The target is a bacterial DUF4242 domain-containing protein.

Target sequence: MQVYMVERSLKGIQMNDLAAAQKRAISTGVEMTQAGIPVRYIRSTFAPDSGRCMCLFEANDAEQVKKLNETANIPFDNIVPALDLTP

Starting minibinder sequence: QSIEEVFEEMAEAGGSPRRLRRVYKRWWRSLDGEDPDSDEPIDEAAFDAFSDNMEVMILPEFEAWLRQ

Predicted structure:
Amino acid sequence: MQVYMVERSLKGIQMNDLAAAQKRAISTGVEMTQAGIPVRYIRSTFAPDSGRCMCLFEANDAEQVKKLNETANIPFDNIVPALDLTP
Amino acid sequence: QSIEEVFEEMAEAGGSPRRLRRVYKRWWRSLDGEDPDSDEPIDEAAFDAFSDNMEVMILPEFEAWLRQ
């Protein structure tokens, strides 16, 4: 499993819509994993003024992360391999 | 539920972890259009992940941003 970074532009998004999108990312990852496609939402960084959002996922390849986001109907600009450098 | 209602419920919880968890669960239900007062079972693991992240999202700086 590897970490992937999903970059998104969510300028003007309301808090409830952001929370709902996060719920869909979590729930879709659980459903895909139960169906035998391991993929998991980790966390996001969100900059409210610009709408810039970066979401971290754990998956076997980028295609599964793409499938999660398409199934969850969450817009994204790109998906790239990443390292989760936490303290 | 409106985000203003969620913030009001959080203030009424008075820092109680149990009351805050109830507030977050009500919010979680409402995001799908479900009745916040529903008794239907939820996916507790998915909700736990959501609840942990919501504590970060509901920081004072986010509240200030919403009030602009």
């Amino acid at each position: 499993m590897q970490v992937y970074m999903v970059e998104r532009s969510l300028k003007g998004i309301q808090m409830n819509d952001l929370a709902a999108a996060q719920k869909r990312a979590i729930s879709t990852g659980v459903e895909m994993t139960q169906a035998g496609i391991p993929v998991r939402y980790i966390r996001s960084t969100f900059a409210p003024d610009s709408g810039r959002c970066m979401c971290l996922f754990e998956a076997n390849d980028a295609e599964q992360v793409k499938k999660l986001n398409e199934t969850a109907n969450i817009p994204f600009d790109n998906i790239v391999p990443a390292l989760d450098l936490t303290p | 539920q409106s985000i203003e209602e969620v913030f009001e419920e959080m203030a009424e919880a008075g820092g109680s972890p149990r009351r805050l968890r109830r507030v977050y669960k009500r919010w979680w239900r409402s995001l799908d259009g479900e009745d916040p007062d529903s008794d239907e079972p939820i996916d507790e693991a998915a909700f736990d992940a959501f609840s942990d992240n919501m504590e970060v999202m509901i920081l004072p700086e986010f509240e200030a941003w919403l009030r602009q």

All structures and outcomes here are computed predictions, and none has been measured in an experiment.

## Mutant 1: D32L

D32L, in helix 2 of the binder, ranks lower than the starting design. D32 rests against target K23 and forms a salt bridge with it. Leucine is similar in size but cannot pair with a positive charge, which may explain the loss. The mutant cannot be placed reliably on the target, so its own contacts are unknown.

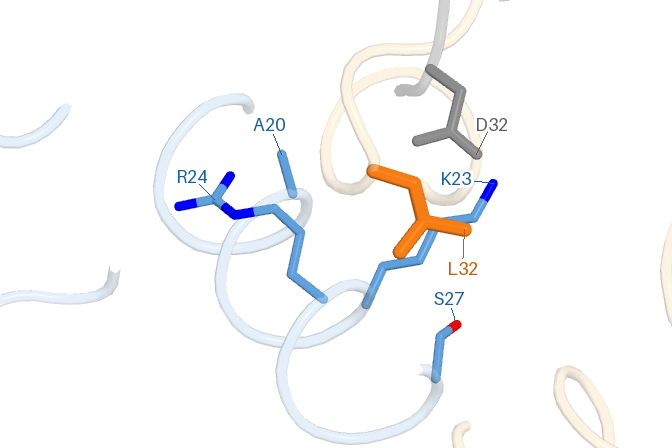
D32L is overlaid on the earlier pose near target A20, K23, R24 and S27, with the old side chain gray, the new one orange and target residues blue. Each close-up shows one of several predicted models, with close polar atoms joined by dashes; a bond that most other predictions lack is treated as absent in the text.

## Mutant 2: L31V

Predicted affinity decreases when L31V is applied to the starting design. From helix 2, L31 lies across target N16, A19, A20 and K23. The valine mutant's pose is uncertain, but a shorter side chain may fail to reach the two small alanines, and valine is also less suited to a helix.

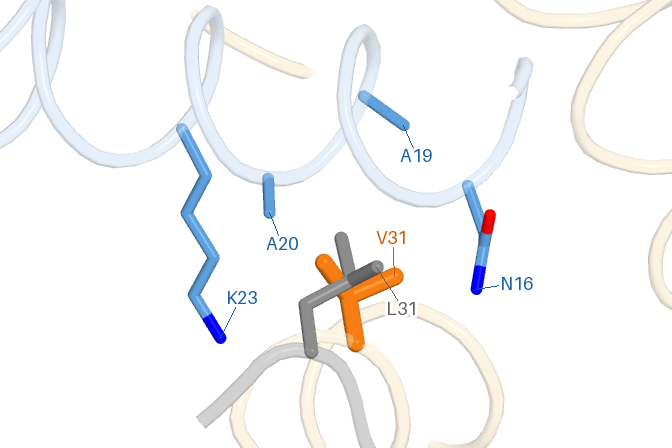
L31V is shown with target N16, A19, A20 and K23.

## Mutant 3: W28K

W28K, also in helix 2, is inferior to the starting design by the score. W28 sits against target K23 and hydrogen-bonds to it through the binder backbone. No dependable pose emerges for the mutant. The edit plausibly removes a broad surface for the hydrocarbon stem of K23 while bringing a like charge close to it.

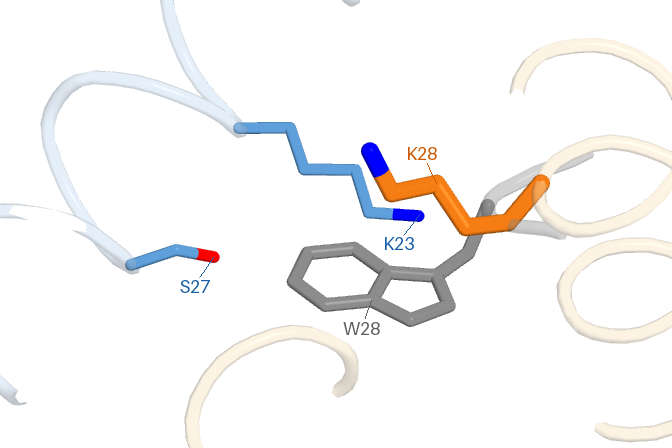
W28K is superimposed on the earlier pose beside target K23 and S27.

## Mutant 4: D43Y

With the loop edit D43Y, predicted affinity is lower than for the starting design. D43 only grazes target V30. Tyrosine offers more nonpolar surface, but the modelled complex is too uncertain to show where the ring goes, and the marginal original contact does not explain the result.

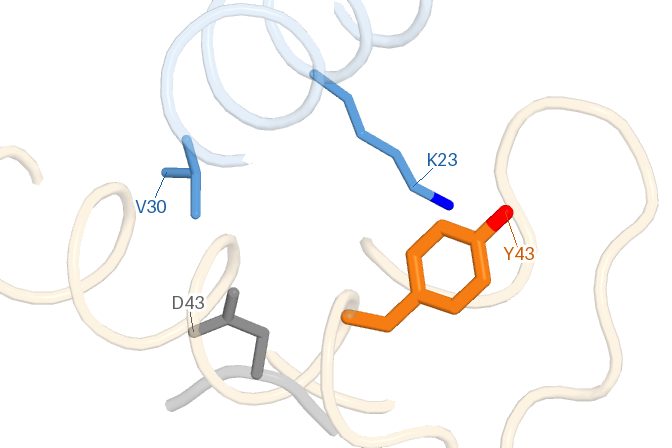
D43Y appears with target K23 and V30.

## Mutant 5: D32Q

D32Q ranks lower, so the starting design remains the current lead. Glutamine keeps the position polar but gives up the charge behind the salt bridge to target K23. Although this mutant has no trustworthy pose, its agreement with D32L suggests that polarity alone is not enough here.

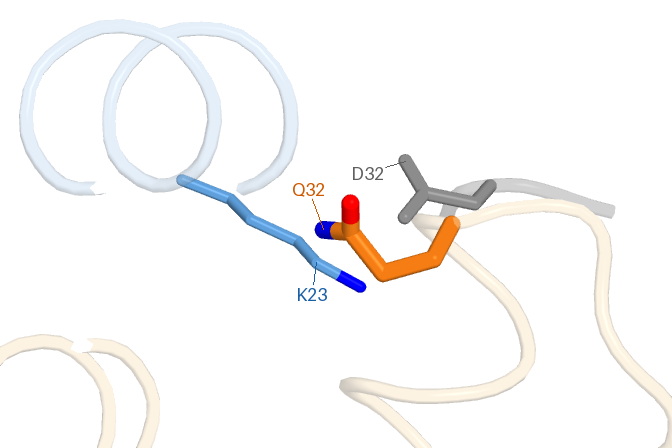
D32Q is laid onto the earlier pose next to target K23.

## Mutant 6: A49Q

The modelled interface improves with A49Q, in helix 3, and this mutant becomes the current lead. Alanine scarcely reaches target I26. Glutamine lies against target I26 and Y41 and hydrogen-bonds to the backbone of the strand residues Y41 and I42. The gain probably reflects both parts of the side chain: a stem long enough to meet nonpolar neighbours and an amide that can pair with exposed backbone groups.

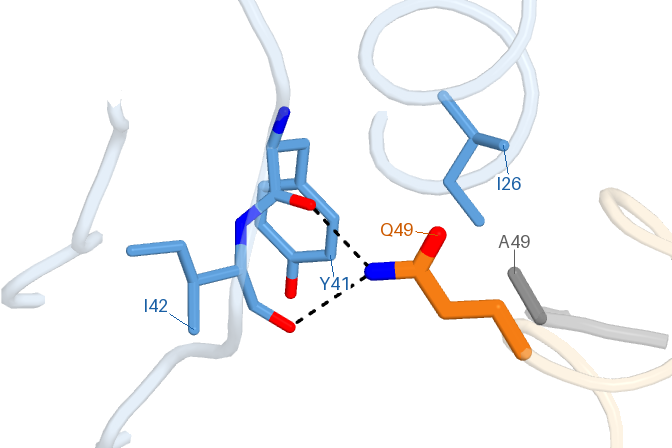
A49Q is shown among target I26, Y41 and I42.

## Mutant 7: E8R

Adding E8R to the A49Q design increases predicted affinity greatly, and the current lead becomes E8R/A49Q. Neither residue at this helix 1 position makes a consistent target contact. Elsewhere, binder F50 gains contact with target K23, M57 with target A19, and E61 with target M15. Binder F62 and L66 lose contact with target M15, as does W65 with target P48.

The effect appears indirect. Arginine might ease repulsion within an acidic helix, but the contacts do not establish a cause.

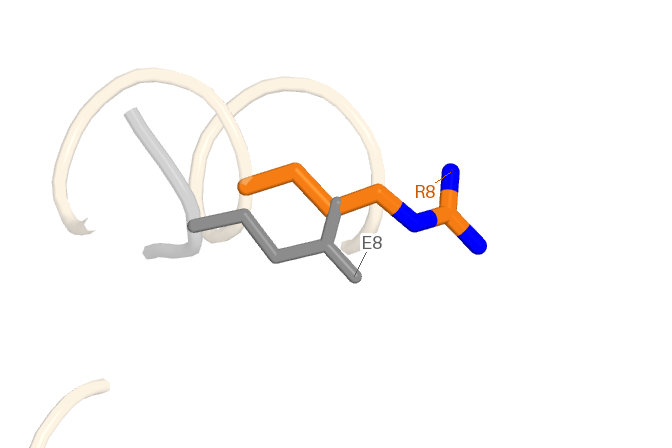
E8R is shown with no target residue close enough to draw.

## Mutant 8: F50L

F50L, in helix 3, ranks far lower than the current lead. F50 contacts target A19 and K23, whereas leucine meets Q22 and K23. Binder I58 picks up target M15, but binder Q49 no longer rests against target Y41. The aromatic ring may fill the space over A19 and position helix 3 in a way the smaller leucine cannot.

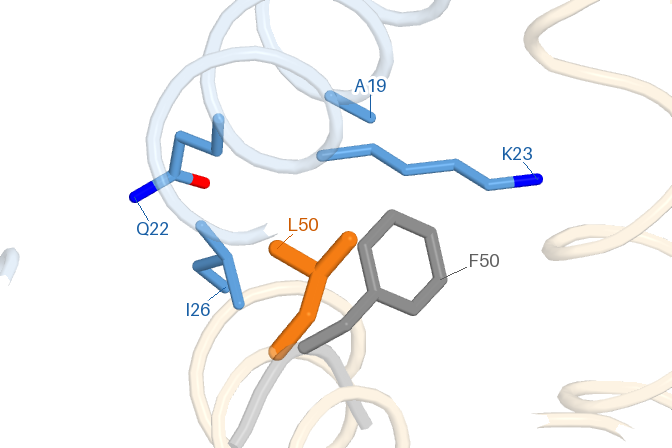
F50L is drawn with target A19, Q22, K23 and I26.

## Mutant 9: L59R

Predicted affinity is higher with L59R, which is carried forward to make E8R/A49Q/L59R the current lead. This helix 3 position has no persistent target contact before or after the edit, and binder W27 loses its contact with target M15. The contacts do not account for the gain, though a charged side chain may be more suitable if the site faces solvent.

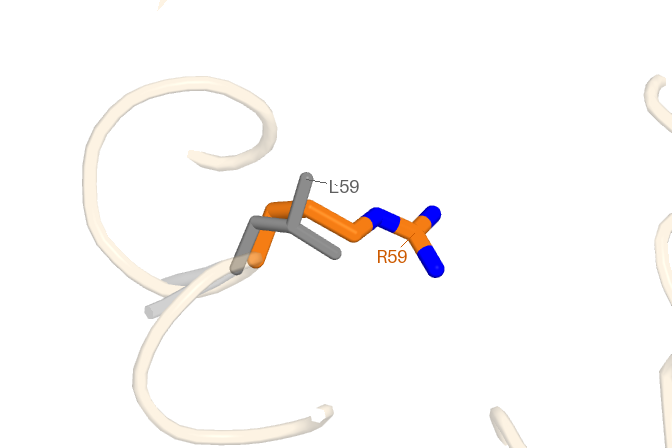
L59R appears without target residues, as none lies near enough.

## Mutant 10: D32W

The modelled interface deteriorates sharply when D32W is added to the current lead. Tryptophan spreads over target K23, R24 and S27, reaching more of the helix than aspartate does, but the salt bridge to K23 disappears. Extra surface seems a poor exchange for a complementary charge on this basic patch.

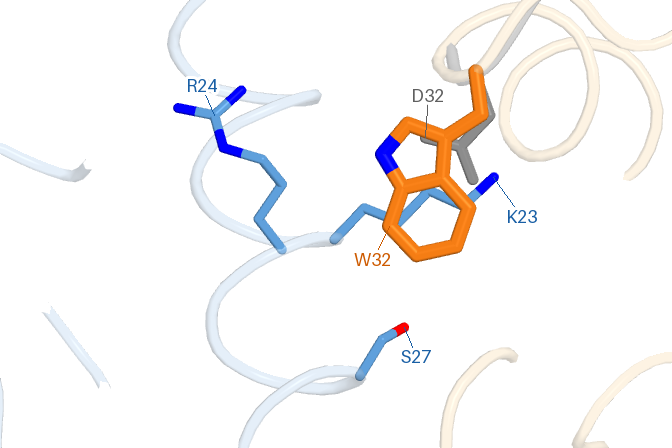
D32W is shown against target K23, R24 and S27.

## Mutant 11: Q1M

Q1M leaves predicted affinity about the same and is not kept. Both residues hydrogen-bond to target N16 through the binder backbone, which probably explains why the side chain matters little. Binder D32 loses its close packing with target K23 but retains the salt bridge.

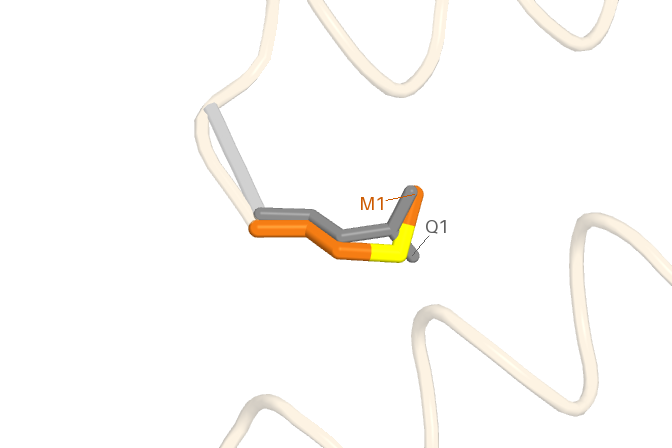
Q1M is pictured with no target residue within drawing range.

## Mutant 12: D32N

By the score, D32N is inferior to the current lead. Asparagine nearly matches aspartate in shape but is neutral. It leaves target K23 to lie against target A20 and R24, hydrogen-bonding to R24 and the A20 backbone. Binder E34 takes up a salt bridge with K23, while binder F50 loses contact with that lysine. These new interactions apparently cannot replace a negative charge at position 32 itself.

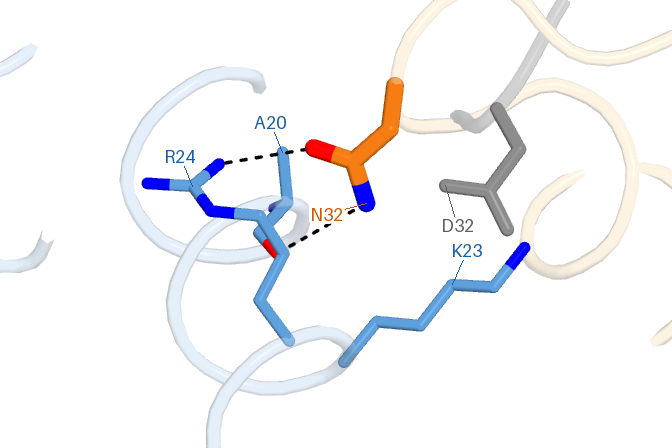
D32N appears beside target A20, K23 and R24.

## Mutant 13: Q49W

Q49W decreases predicted affinity steeply relative to the current lead. Tryptophan still touches target I26 and Y41 and adds Q22, but the hydrogen bonds to the target backbone at Y41 and I42 are gone. Target Q22 also loses its hydrogen bond with binder N53 and its contact with binder M54, and binder F50 parts from target K23. The bulky ring probably both removes a polar anchor and displaces its neighbours.

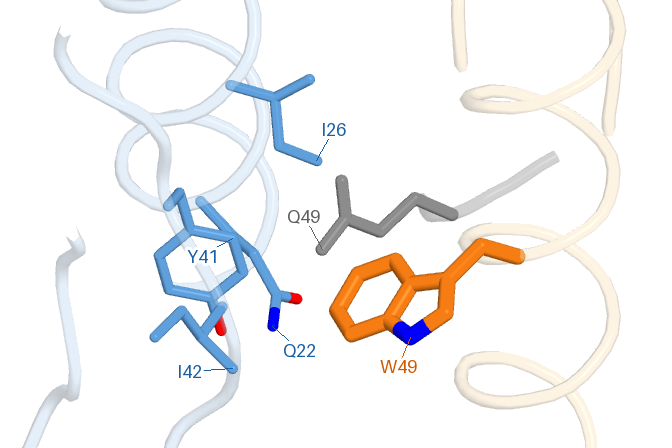
Q49W is drawn among target Q22, I26, Y41 and I42.

## Mutant 14: W27I

With W27I, in helix 2, the design ranks lower than the current lead. W27 hydrogen-bonds to target N16 and covers target A19, while isoleucine holds no lasting contact. The backbone bond from binder Q1 to N16 also goes, and binder M54 shifts from target A19 and Q22 to M15. Isoleucine lacks both the reach and the hydrogen-bond donor of tryptophan, and either may contribute.

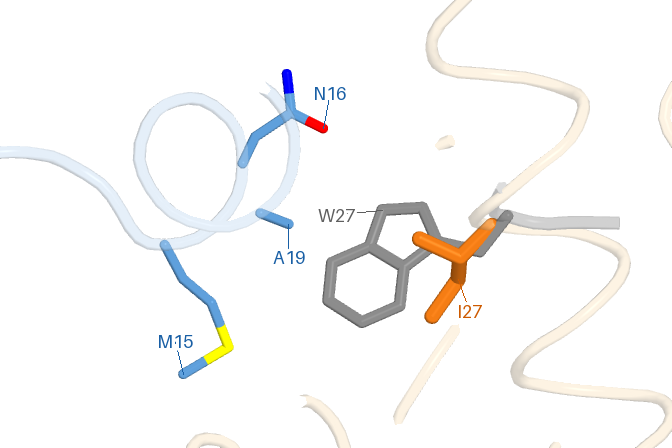
W27I is shown with target M15, N16 and A19.

## Mutant 15: S2N

S2N ranks about level with the current lead and is not carried forward. Serine, in the binder's N-terminal loop, only brushes target N16, and asparagine has no regular partner, so there seems to be little at stake.

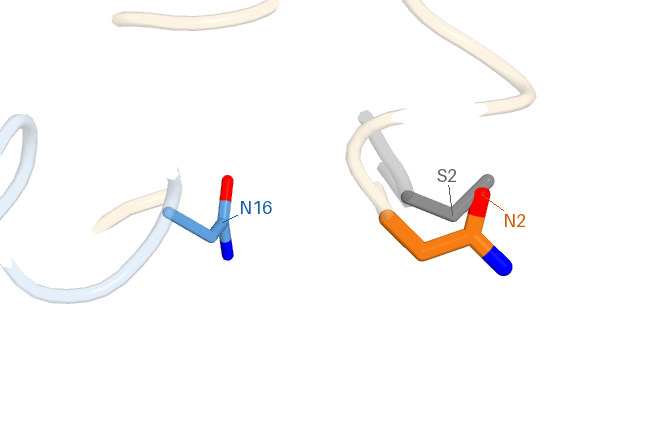
S2N appears near target N16.

## Mutant 16: E5D

Predicted affinity is essentially unchanged by E5D, and the current lead stands. The edit shortens a helix 1 side chain while preserving its charge, and neither version engages the target consistently.

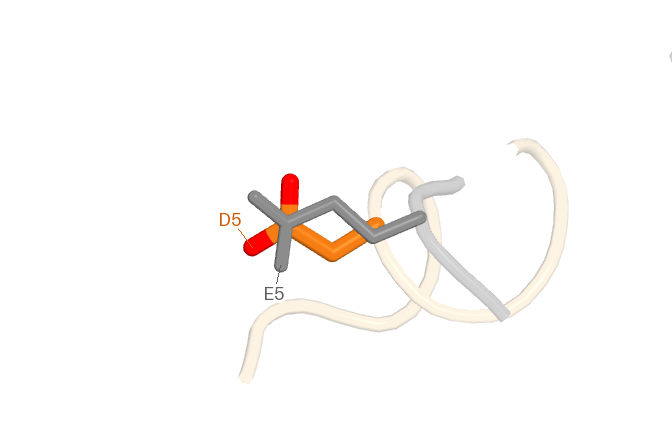
E5D is shown with no target residue near enough to include.

## The overall best design

E8R/A49Q/L59R is the best design of the series, with a confidently modelled interface and far higher predicted affinity than the start.

Final sequence: QSIEEVFREMAEAGGSPRRLRRVYKRWWRSLDGEDPDSDEPIDEAAFDQFSDNMEVMIRPEFEAWLRQ

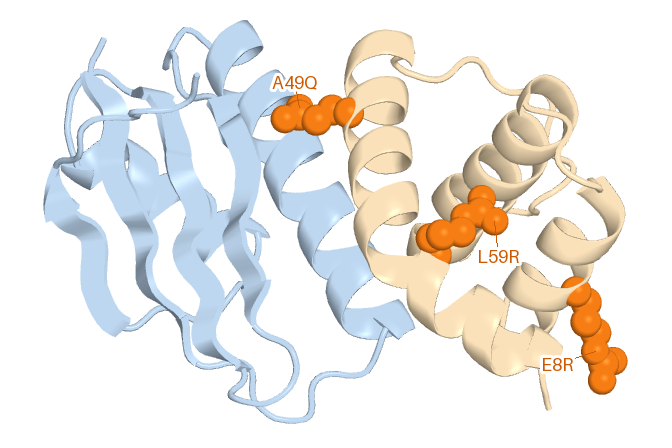
The whole final complex shows the target in pale blue and the binder in pale orange, with E8R, A49Q and L59R as orange spheres.

## What this target wants

The predictions favor a binder that covers the target helix from M15 to I26 with large nonpolar side chains. Binder I3 and M57 meet target M15, while W27, L31, F50 and M54 surround target A19, and W28 supports target K23. The smaller replacements tried at binder positions 27, 28, 31 and 50 all rank lower, even those that stay hydrophobic.

They also favor well-placed polar groups: aspartate at binder position 32 to pair with target K23, and glutamine at 49 to reach the target backbone at Y41 and I42. Binder W27 and the Q1 backbone hydrogen-bond to target N16, and binder N53 to target Q22. The roles of I3, N53, M54 and M57 rest on modelled contacts alone, since none is edited.

Away from the interface, arginine is favored at binder positions 8 and 59 for reasons that remain unclear, and positions 1, 2 and 5 tolerate the edits tried. The predictions argue against neutralizing position 32, trimming the large interface side chains, or placing a bulky aromatic at 32, 43 or 49, even where it touches more of the target.